# Mutating an antibody Fv against a VOC domain-containing protein

The target was a VOC domain-containing protein: MPVSLHHIVIDAHDLPALARFWAGVLGWRILSQREREVVIGPDETAPVGICFMPVTDRKVVKNRLHLDLTSAAEDREAEIERILALGARRADVGQSGSESWTVLADPEGNEFCVVRPKETLIG

The starting Fv, numbered sequentially along each chain, was: VH: EVQLVQSGAEVKKPGASVKVSCKASGYTFTEYTTHWVRQAPGQGLEWIGGILPEYDLTKYRQKFQGRVTMTADTSTSTVYMELSSLRSEDTAVYYCARFLVDDDTGDVKFAFKVWGQGTLVTVSS VL: DVQVTQSPSSLSASVGDRVTITCRSSQSLPANLLPYAQSWYLHKPGKAPQLLIYEASNRLSGVPDRFSGSGSGTDFTLTISSLQPEDFATYYCMQTIGTPYTFGQGTKVEIK

Co-folded model of the target and the binder:
Amino acid sequence: MPVSLHHIVIDAHDLPALARFWAGVLGWRILSQREREVVIGPDETAPVGICFMPVTDRKVVKNRLHLDLTSAAEDREAEIERILALGARRADVGQSGSESWTVLADPEGNEFCVVRPKETLIG
Amino acid sequence: EVQLVQSGAEVKKPGASVKVSCKASGYTFTEYTTHWVRQAPGQGLEWIGGILPEYDLTKYRQKFQGRVTMTADTSTSTVYMELSSLRSEDTAVYYCARFLVDDDTGDVKFAFKVWGQGTLVTVSS
Amino acid sequence: DVQVTQSPSSLSASVGDRVTITCRSSQSLPANLLPYAQSWYLHKPGKAPQLLIYEASNRLSGVPDRFSGSGSGTDFTLTISSLQPEDFATYYCMQTIGTPYTFGQGTKVEIK
Repeated sequence: MPVSLHHIVIDAHDLPALARFWAGVLGWRILSQREREVVIGPDETAPVGICFMPVTDRKVVKNRLHLDLTSAAEDREAEIERILALGARRADVGQSGSESWTVLADPEGNEFCVVRPKETLIG
Repeated sequence: EVQLVQSGAEVKKPGASVKVSCKASGYTFTEYTTHWVRQAPGQGLEWIGGILPEYDLTKYRQKFQGRVTMTADTSTSTVYMELSSLRSEDTAVYYCARFLVDDDTGDVKFAFKVWGQGTLVTVSS
Repeated sequence: DVQVTQSPSSLSASVGDRVTITCRSSQSLPANLLPYAQSWYLHKPGKAPQLLIYEASNRLSGVPDRFSGSGSGTDFTLTISSLQPEDFATYYCMQTIGTPYTFGQGTKVEIK
């Protein structure tokens, strides 16, 4: 039997704060919170969650992994403004500005994208 | 029983350093942060910083950055807070504290339930 | 940094009075997350602070039911429904939305 994807892990300097940011962005719940680990998800039965763990290292280069987020087309601009209000920043990682996605960074500088609306993994 | 017991009162001159201890008992010391909060005379409560011993991970309020050092000794379950370059406005009662933990789930509630008894530090000429 | 402002700074009251203290933070969280980031403390001279309310509205075990907390968005309240002689103290709210954690400036409740 293959392994299952269980958590995407995000290392954090301010664990509870970063977890709350991502829960706010995704509309997710905090499923458990320990000083060494916070887990968020839609609910406890969801197939995949995000786990936050402590880190002392500084981020010095662009991440090679990032989350892609999507929304309904009519909501996209309001969602970007909401995510910025939660503490995200617009980020420049070399994009031209003609792309169909918006690059943001979380409060700890982790890059992620808000892509155009998609109904399947491939479109 | 979860307890935090602090070292005794200190009197210091301006420019000196002080090191206050906080001995923990009744829980797995390395798994939980210990935080320091002070109250100067006539002032409110002020968070200074915290340490997570397992990772030797510290966070300090910016105004103390460069003057405060928090360390942990896992063999004695003791956290230390050292404040250097003391000024008269550092005169305060210093408390160590730990967050409330839900006994049933193990979840941390991010509210200070367990407090040390306080350590008076007096900085005077 | 998240700022926290309490109101009033002090009040005078008699035993049996209803007392309300307010706390406002400079930042908010979504409603389902905000309770996790707010707590209330009682502090008397010569003693360590005592936790009363955590997660905005949860009373710590052993705290009398005359103490209640509520709030949403940026605005939170602590209510003492019938003030008792042991309740004359200074009260603090605290936010844990993010580091640095911050306390309100305190509200001194004095006997009239």

All structures and outcomes here were model predictions, and experiments might show something different.

## Trial 1: heavy E54D and D107N

With heavy E54D and D107N applied, binding was predicted to weaken, and the starting design remained the reference. Heavy Glu54 had formed a salt bridge with target Arg36, and heavy Asp107 another with target Arg34. The variant could not be placed reliably. Shortening one acid and neutralizing the other may have undermined these charge pairs.

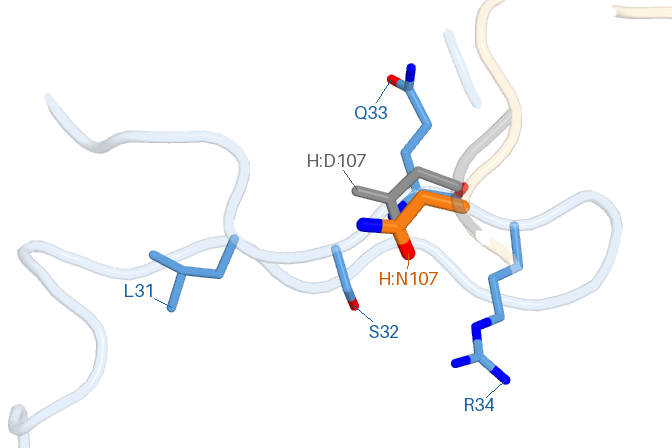
Heavy D107N is shown with the old side chain in gray, the new one in orange, and target Leu31, Ser32, Gln33 and Arg34 in blue. Throughout, dashed lines are the polar contacts of just the one model drawn; the description keeps to bonds found in a majority of the models.

## Trial 2: light N32E

Light N32E seemed to hurt predicted binding and was dropped. Light Asn32 had hydrogen-bonded to the backbone of target Trp28. Glutamate is longer, charged and lacks the amide donor, so it may have suited that backbone poorly, although its own contacts were uncertain.

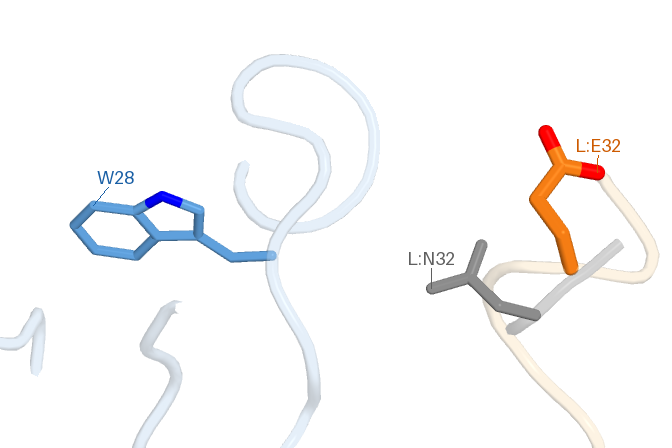
Light N32E is shown beside target Trp28.

## Trial 3: heavy G106W and F110T

Between the reference and the heavy G106W and F110T variant, the better predicted binder was the reference. The backbone of heavy Gly106 had hydrogen-bonded to target Arg34, while heavy Phe110 lay against target Pro16 and Gln33. No dependable complex emerged. Crowding of the loop by tryptophan and reduced nonpolar contact from threonine were both possible causes.

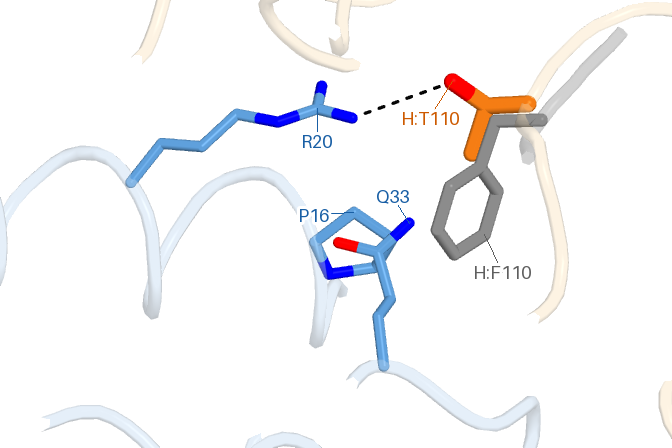
Heavy F110T is shown with target Pro16, Arg20 and Gln33.

## Trial 4: heavy Y32D and T105Y

Heavy Y32D with T105Y probably impaired binding, according to the model, and neither was kept. Heavy Tyr32 had rested on target Glu35, and the backbone of heavy Thr105 had bonded to target Arg34. The variant's placement was unresolved, but an aspartate beside Glu35 could have been repelled.

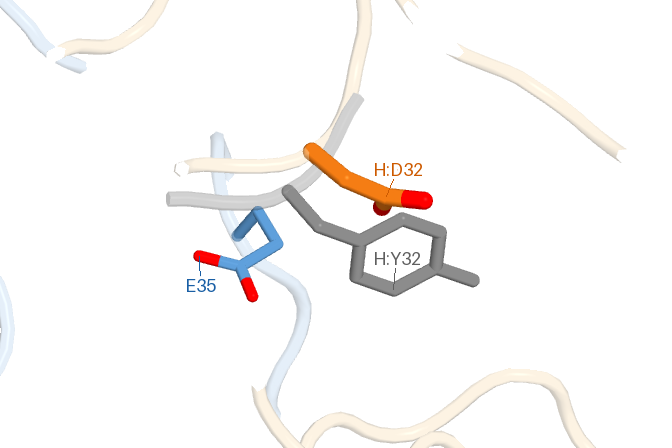
Heavy Y32D is shown beside target Glu35.

## Trial 5: heavy T33Y and F110L

Heavy T33Y and F110L were evaluated next, and the result was a far tighter predicted binder, which became the reference. Heavy Tyr33 lost threonine's side-chain hydrogen bond to target Glu35 but kept the backbone bond and packing. Heavy Leu110 still touched target Pro16, though no longer Gln33.

Around target Arg36, heavy Tyr55 gained contact while heavy Leu52 and Glu31 lost it, salt bridge included. Light Tyr36 also settled against target Arg20. A broad ring beside Glu35 and a smaller hydrophobe beside Pro16 may have seated the Fv better, but neither mutation was tested alone.

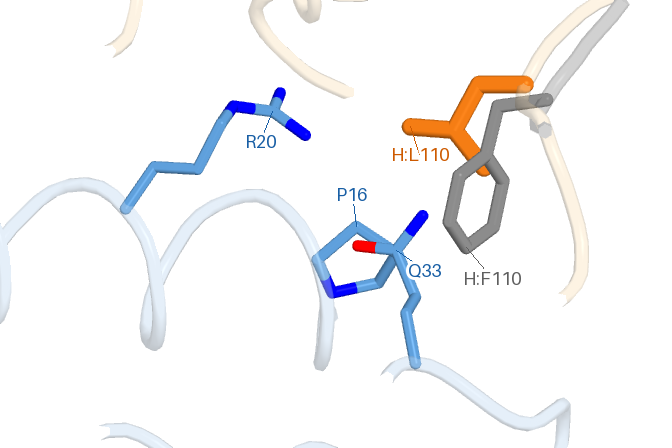
Heavy F110L is shown with target Pro16, Arg20 and Gln33.

## Trial 6: heavy F99G and T105E

When heavy F99G and T105E were applied, modelled binding weakened greatly, and the reference stood. Heavy Gly99 lost phenylalanine's marginal contact with target Glu35. Heavy Glu105 retained the backbone bond to target Arg34, but that arginine lost its hydrogen bond with heavy Gly106 and its salt bridge with heavy Asp107. Perhaps the missing ring had supported CDR-H3, or the added charge disturbed this already acidic loop.

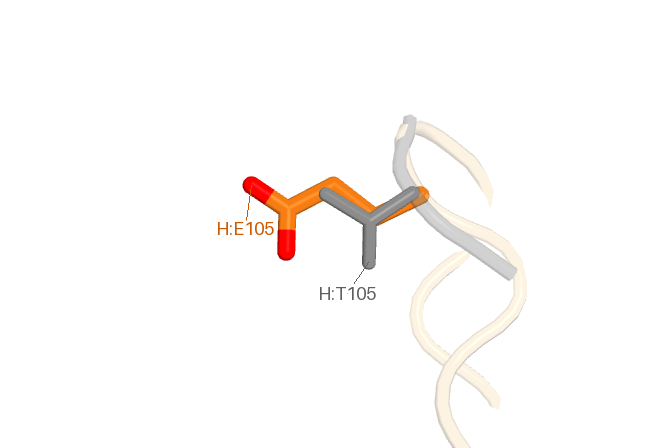
Heavy T105E is shown with no target residue near enough to be drawn.

## Trial 7: heavy Y55L

Heavy Y55L seemed to help predicted binding and was carried forward. Heavy Tyr55 had leaned on target Arg36, whereas the leucine met target Pro54, and heavy Leu57 lost contact with target Thr56. An aliphatic side chain plausibly suited the nonpolar proline ring, though this small exchange did not fully explain the gain.

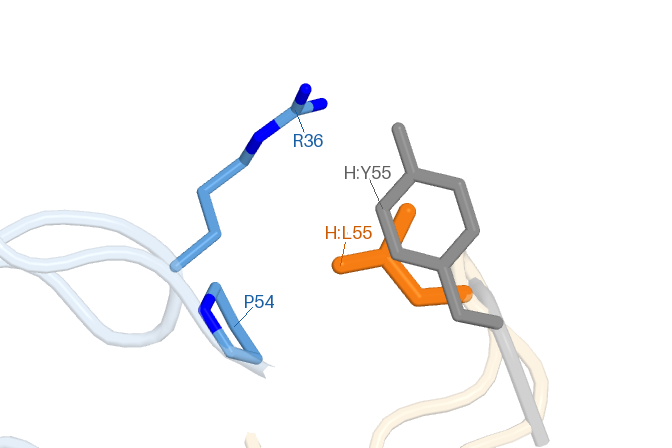
Heavy Y55L is shown with target Arg36 and Pro54.

## Trial 8: light A31P and T96E

Of the reference and the light A31P and T96E variant, the better predicted binder was the variant, which became the new reference. The contacts did not reveal why. Light position 31 had no lasting target contact before or after, and light Glu96 kept the backbone bond to target Arg20. Proline may have stiffened CDR-L1, or the acid may have complemented the arginine's charge.

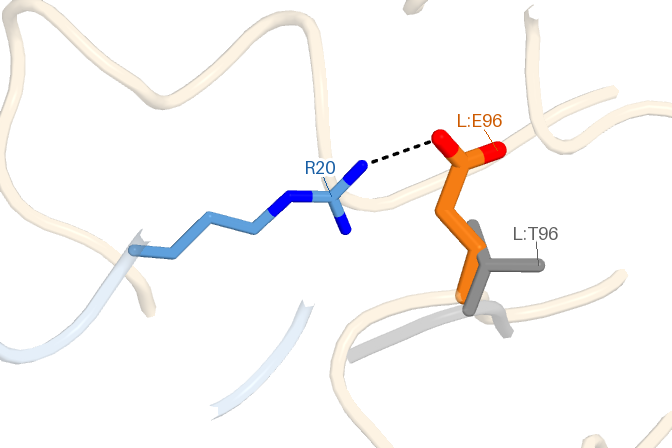
Light T96E is shown beside target Arg20.

## Trial 9: heavy K59Y and L110T

Heavy K59Y with L110T probably impaired binding, as modelled, and the pair was discarded. Heavy Lys59 had only grazed target His13, whereas tyrosine packed against it and bonded to its backbone. Heavy Thr110 kept contact with target Pro16 and added a hydrogen bond to Arg20. These gains left the outcome unexplained, although burying polar groups can cost more than their bonds repay.

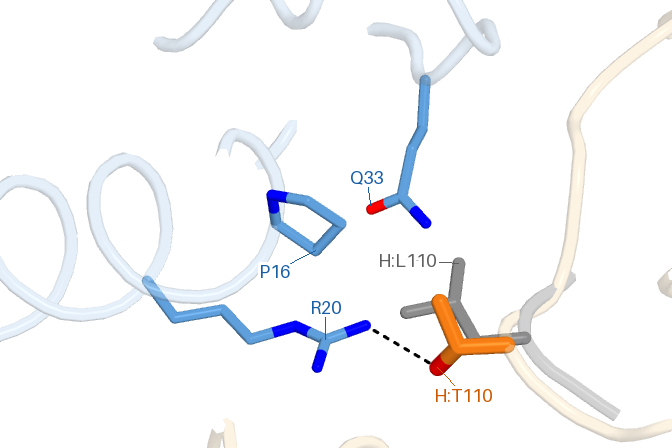
Heavy L110T is shown with target Pro16, Arg20 and Gln33.

## Trial 10: heavy L110G and light G98I

Evaluated together, heavy L110G and light G98I gave a far looser predicted binder than the reference. Heavy Gly110 lost leucine's contact with target Pro16. Light Ile98 pressed on target Ala17, which glycine had merely brushed. Light Pro30 left target Leu86 and light Leu33 left target Arg20 and Ala23, while light Leu34 picked up Arg20 and Ile30. The new packing apparently did not replace what was lost.

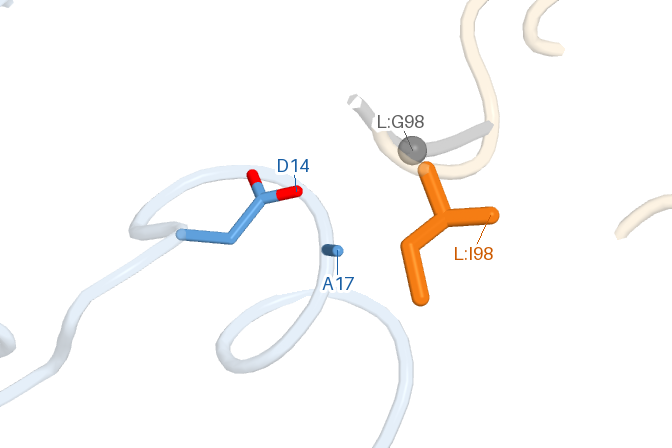
Light G98I is shown with target Asp14 and Ala17.

## Trial 11: heavy L52H and light N32M

With heavy L52H and light N32M in place, binding was expected to weaken sharply, so neither was retained. Heavy His52 touched target Glu35 as leucine had, while light Met32 lost asparagine's faint contact with target Trp28. Light Tyr36 separated from target Arg20, light Leu33 left target Ala23, and light Glu96 approached the like-charged target Asp14. A disturbed light-chain interface was a plausible cause, though either mutation could have triggered it.

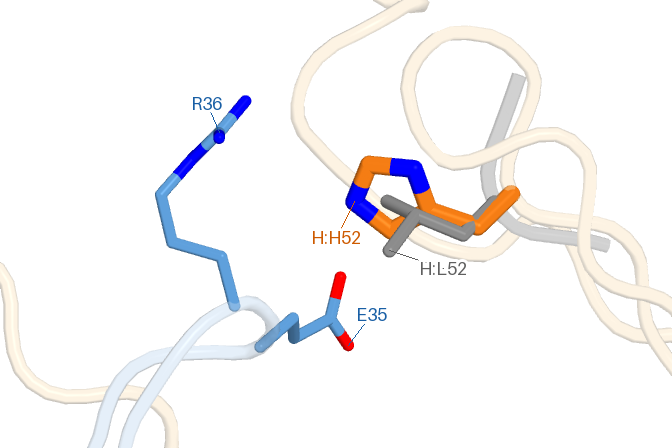
Heavy L52H is shown with target Glu35 and Arg36.

## Trial 12: heavy Y33P and light N32H

Heavy Y33P with light N32H seemed to hurt predicted binding badly, leaving the reference unchanged. Heavy Tyr33 had held target Glu35 through packing and a backbone hydrogen bond, while light Asn32 scarcely reached target Trp28. The variant's orientation was uncertain, but proline lacks both an aromatic ring and a backbone NH, which may have cost the hold on Glu35.

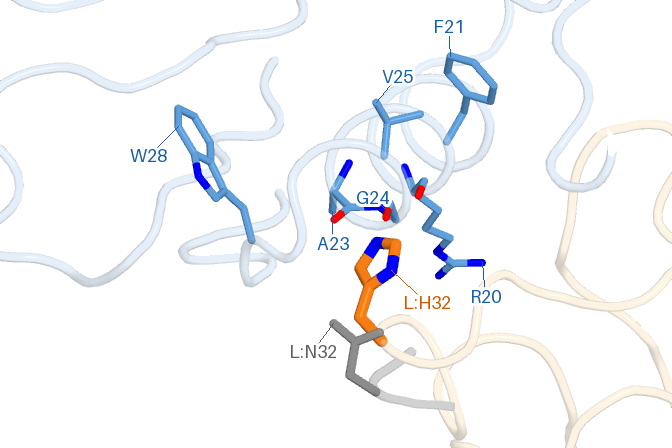
Light N32H is shown overlaid on the earlier design's pose, with target residues including Arg20, Ala23, Gly24 and Trp28.

## Trial 13: heavy Y33K and L110Q

Between the reference and the heavy Y33K and L110Q variant, the better computed binder was by far the reference. Both new residues preserved the old contacts, with target Glu35 and Pro16 respectively. Despite some added packing elsewhere, heavy Gly106 lost its backbone bond to target Arg34, and heavy Val108 lost one to target Gln33. The flexible, polar replacements may have supported CDR-H3 less well.

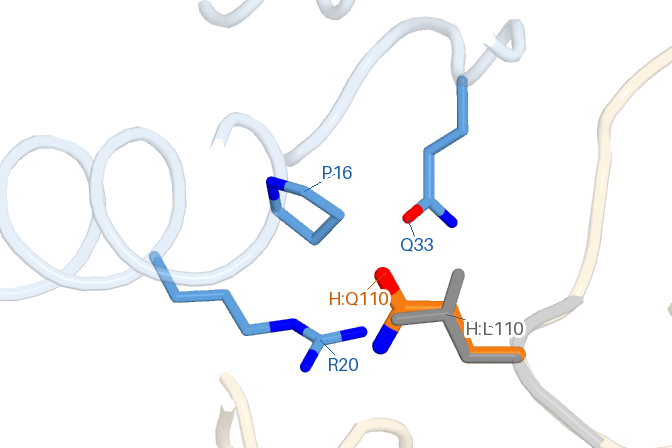
Heavy L110Q is shown with target Pro16, Arg20 and Gln33.

## Trial 14: heavy T105Y and light Y36E

Heavy T105Y with light Y36E probably impaired binding, by the model's estimate, and was set aside. Heavy Tyr105 kept the backbone bond to target Arg34, but heavy Gly106 lost its own. Light Tyr36 had engaged target Arg20 and Ile30, whereas glutamate held neither. Light Leu34 moved onto both as light Leu33 left target Arg20 and Ala23. This patch may have needed a ring's surface more than a negative charge.

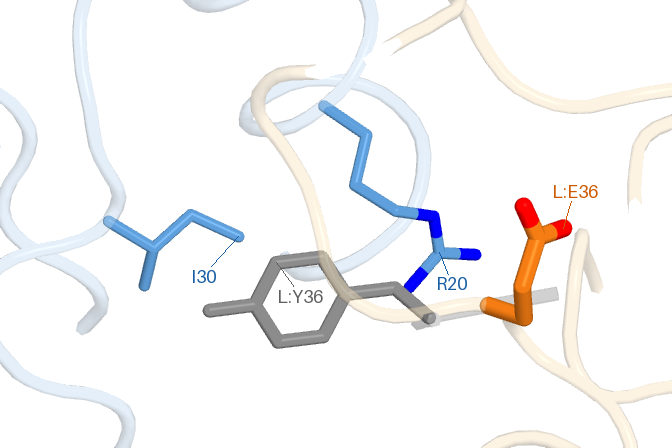
Light Y36E is shown with target Arg20 and Ile30.

## Trial 15: heavy L52R

Heavy L52R was evaluated alone and gave a far looser predicted binder than the reference. Heavy Leu52 had packed against target Glu35, and the variant yielded no trustworthy arrangement. Although arginine could in principle pair with that acid, its length or repulsion from neighboring target Arg36 may have prevailed.

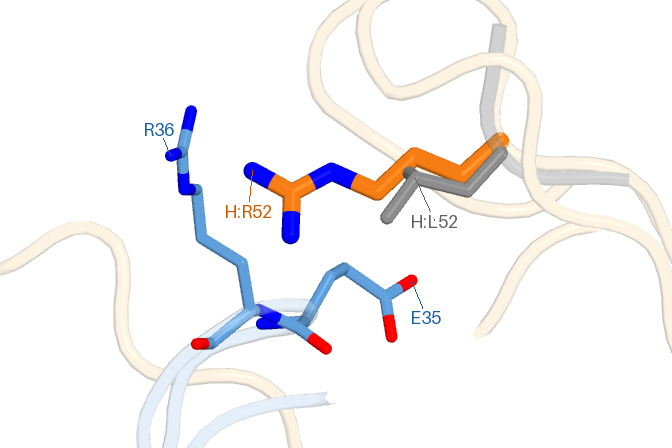
Heavy L52R is shown overlaid on the earlier design's pose, with target Glu35 and Arg36.

## The resulting design

The best design carried heavy T33Y, Y55L and F110L with light A31P and T96E, and was predicted to bind far better than the start.

Its sequence was: VH: EVQLVQSGAEVKKPGASVKVSCKASGYTFTEYYTHWVRQAPGQGLEWIGGILPELDLTKYRQKFQGRVTMTADTSTSTVYMELSSLRSEDTAVYYCARFLVDDDTGDVKLAFKVWGQGTLVTVSS VL: DVQVTQSPSSLSASVGDRVTITCRSSQSLPPNLLPYAQSWYLHKPGKAPQLLIYEASNRLSGVPDRFSGSGSGTDFTLTISSLQPEDFATYYCMQEIGTPYTFGQGTKVEIK

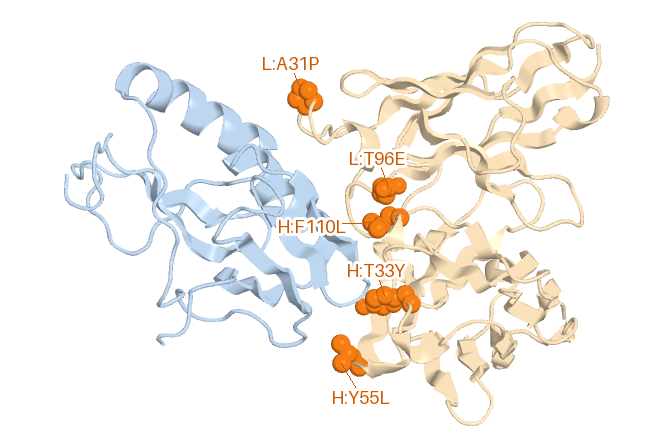
The whole final complex is shown with the target in pale blue, the binder in pale orange, and side chains that differ from the start as orange spheres.

## What the predictions favored

In the confidently modelled final interface, the heavy chain held the target from Gln33 to Arg36. Heavy Tyr32, Tyr33 and Leu52 surrounded Glu35 with aromatic or nonpolar surface, while the heavy-chain acids Glu54 and Asp107 paired with Arg36 and Arg34. Heavy Thr105, Gly106 and Val108 supplied backbone hydrogen bonds, suggesting that loop shape mattered. The predictions favored leucine at heavy position 110, against target Pro16, and at heavy position 55, which finally rested on target Arg36 while heavy Leu57 covered target Pro54.

On the light chain, Leu29, Leu33 and Tyr36 offered nonpolar or aromatic surface to target Arg20, which also bonded to the backbones of light Tyr36 and Glu96. Light Pro30 touched target Leu86, and light Thr99 hydrogen-bonded to target Asp14.

Single mutations argued against arginine at heavy position 52 and glutamate at light position 32. With less certainty, paired mutations argued against altering the two bridging acids, putting charge at heavy positions 32 and 33 or light position 36, removing the ring of heavy Phe99 or Tyr33, and making heavy position 110 tiny or polar. Overall, the predictions favored close packing and intact backbone bonds over extra polar contacts.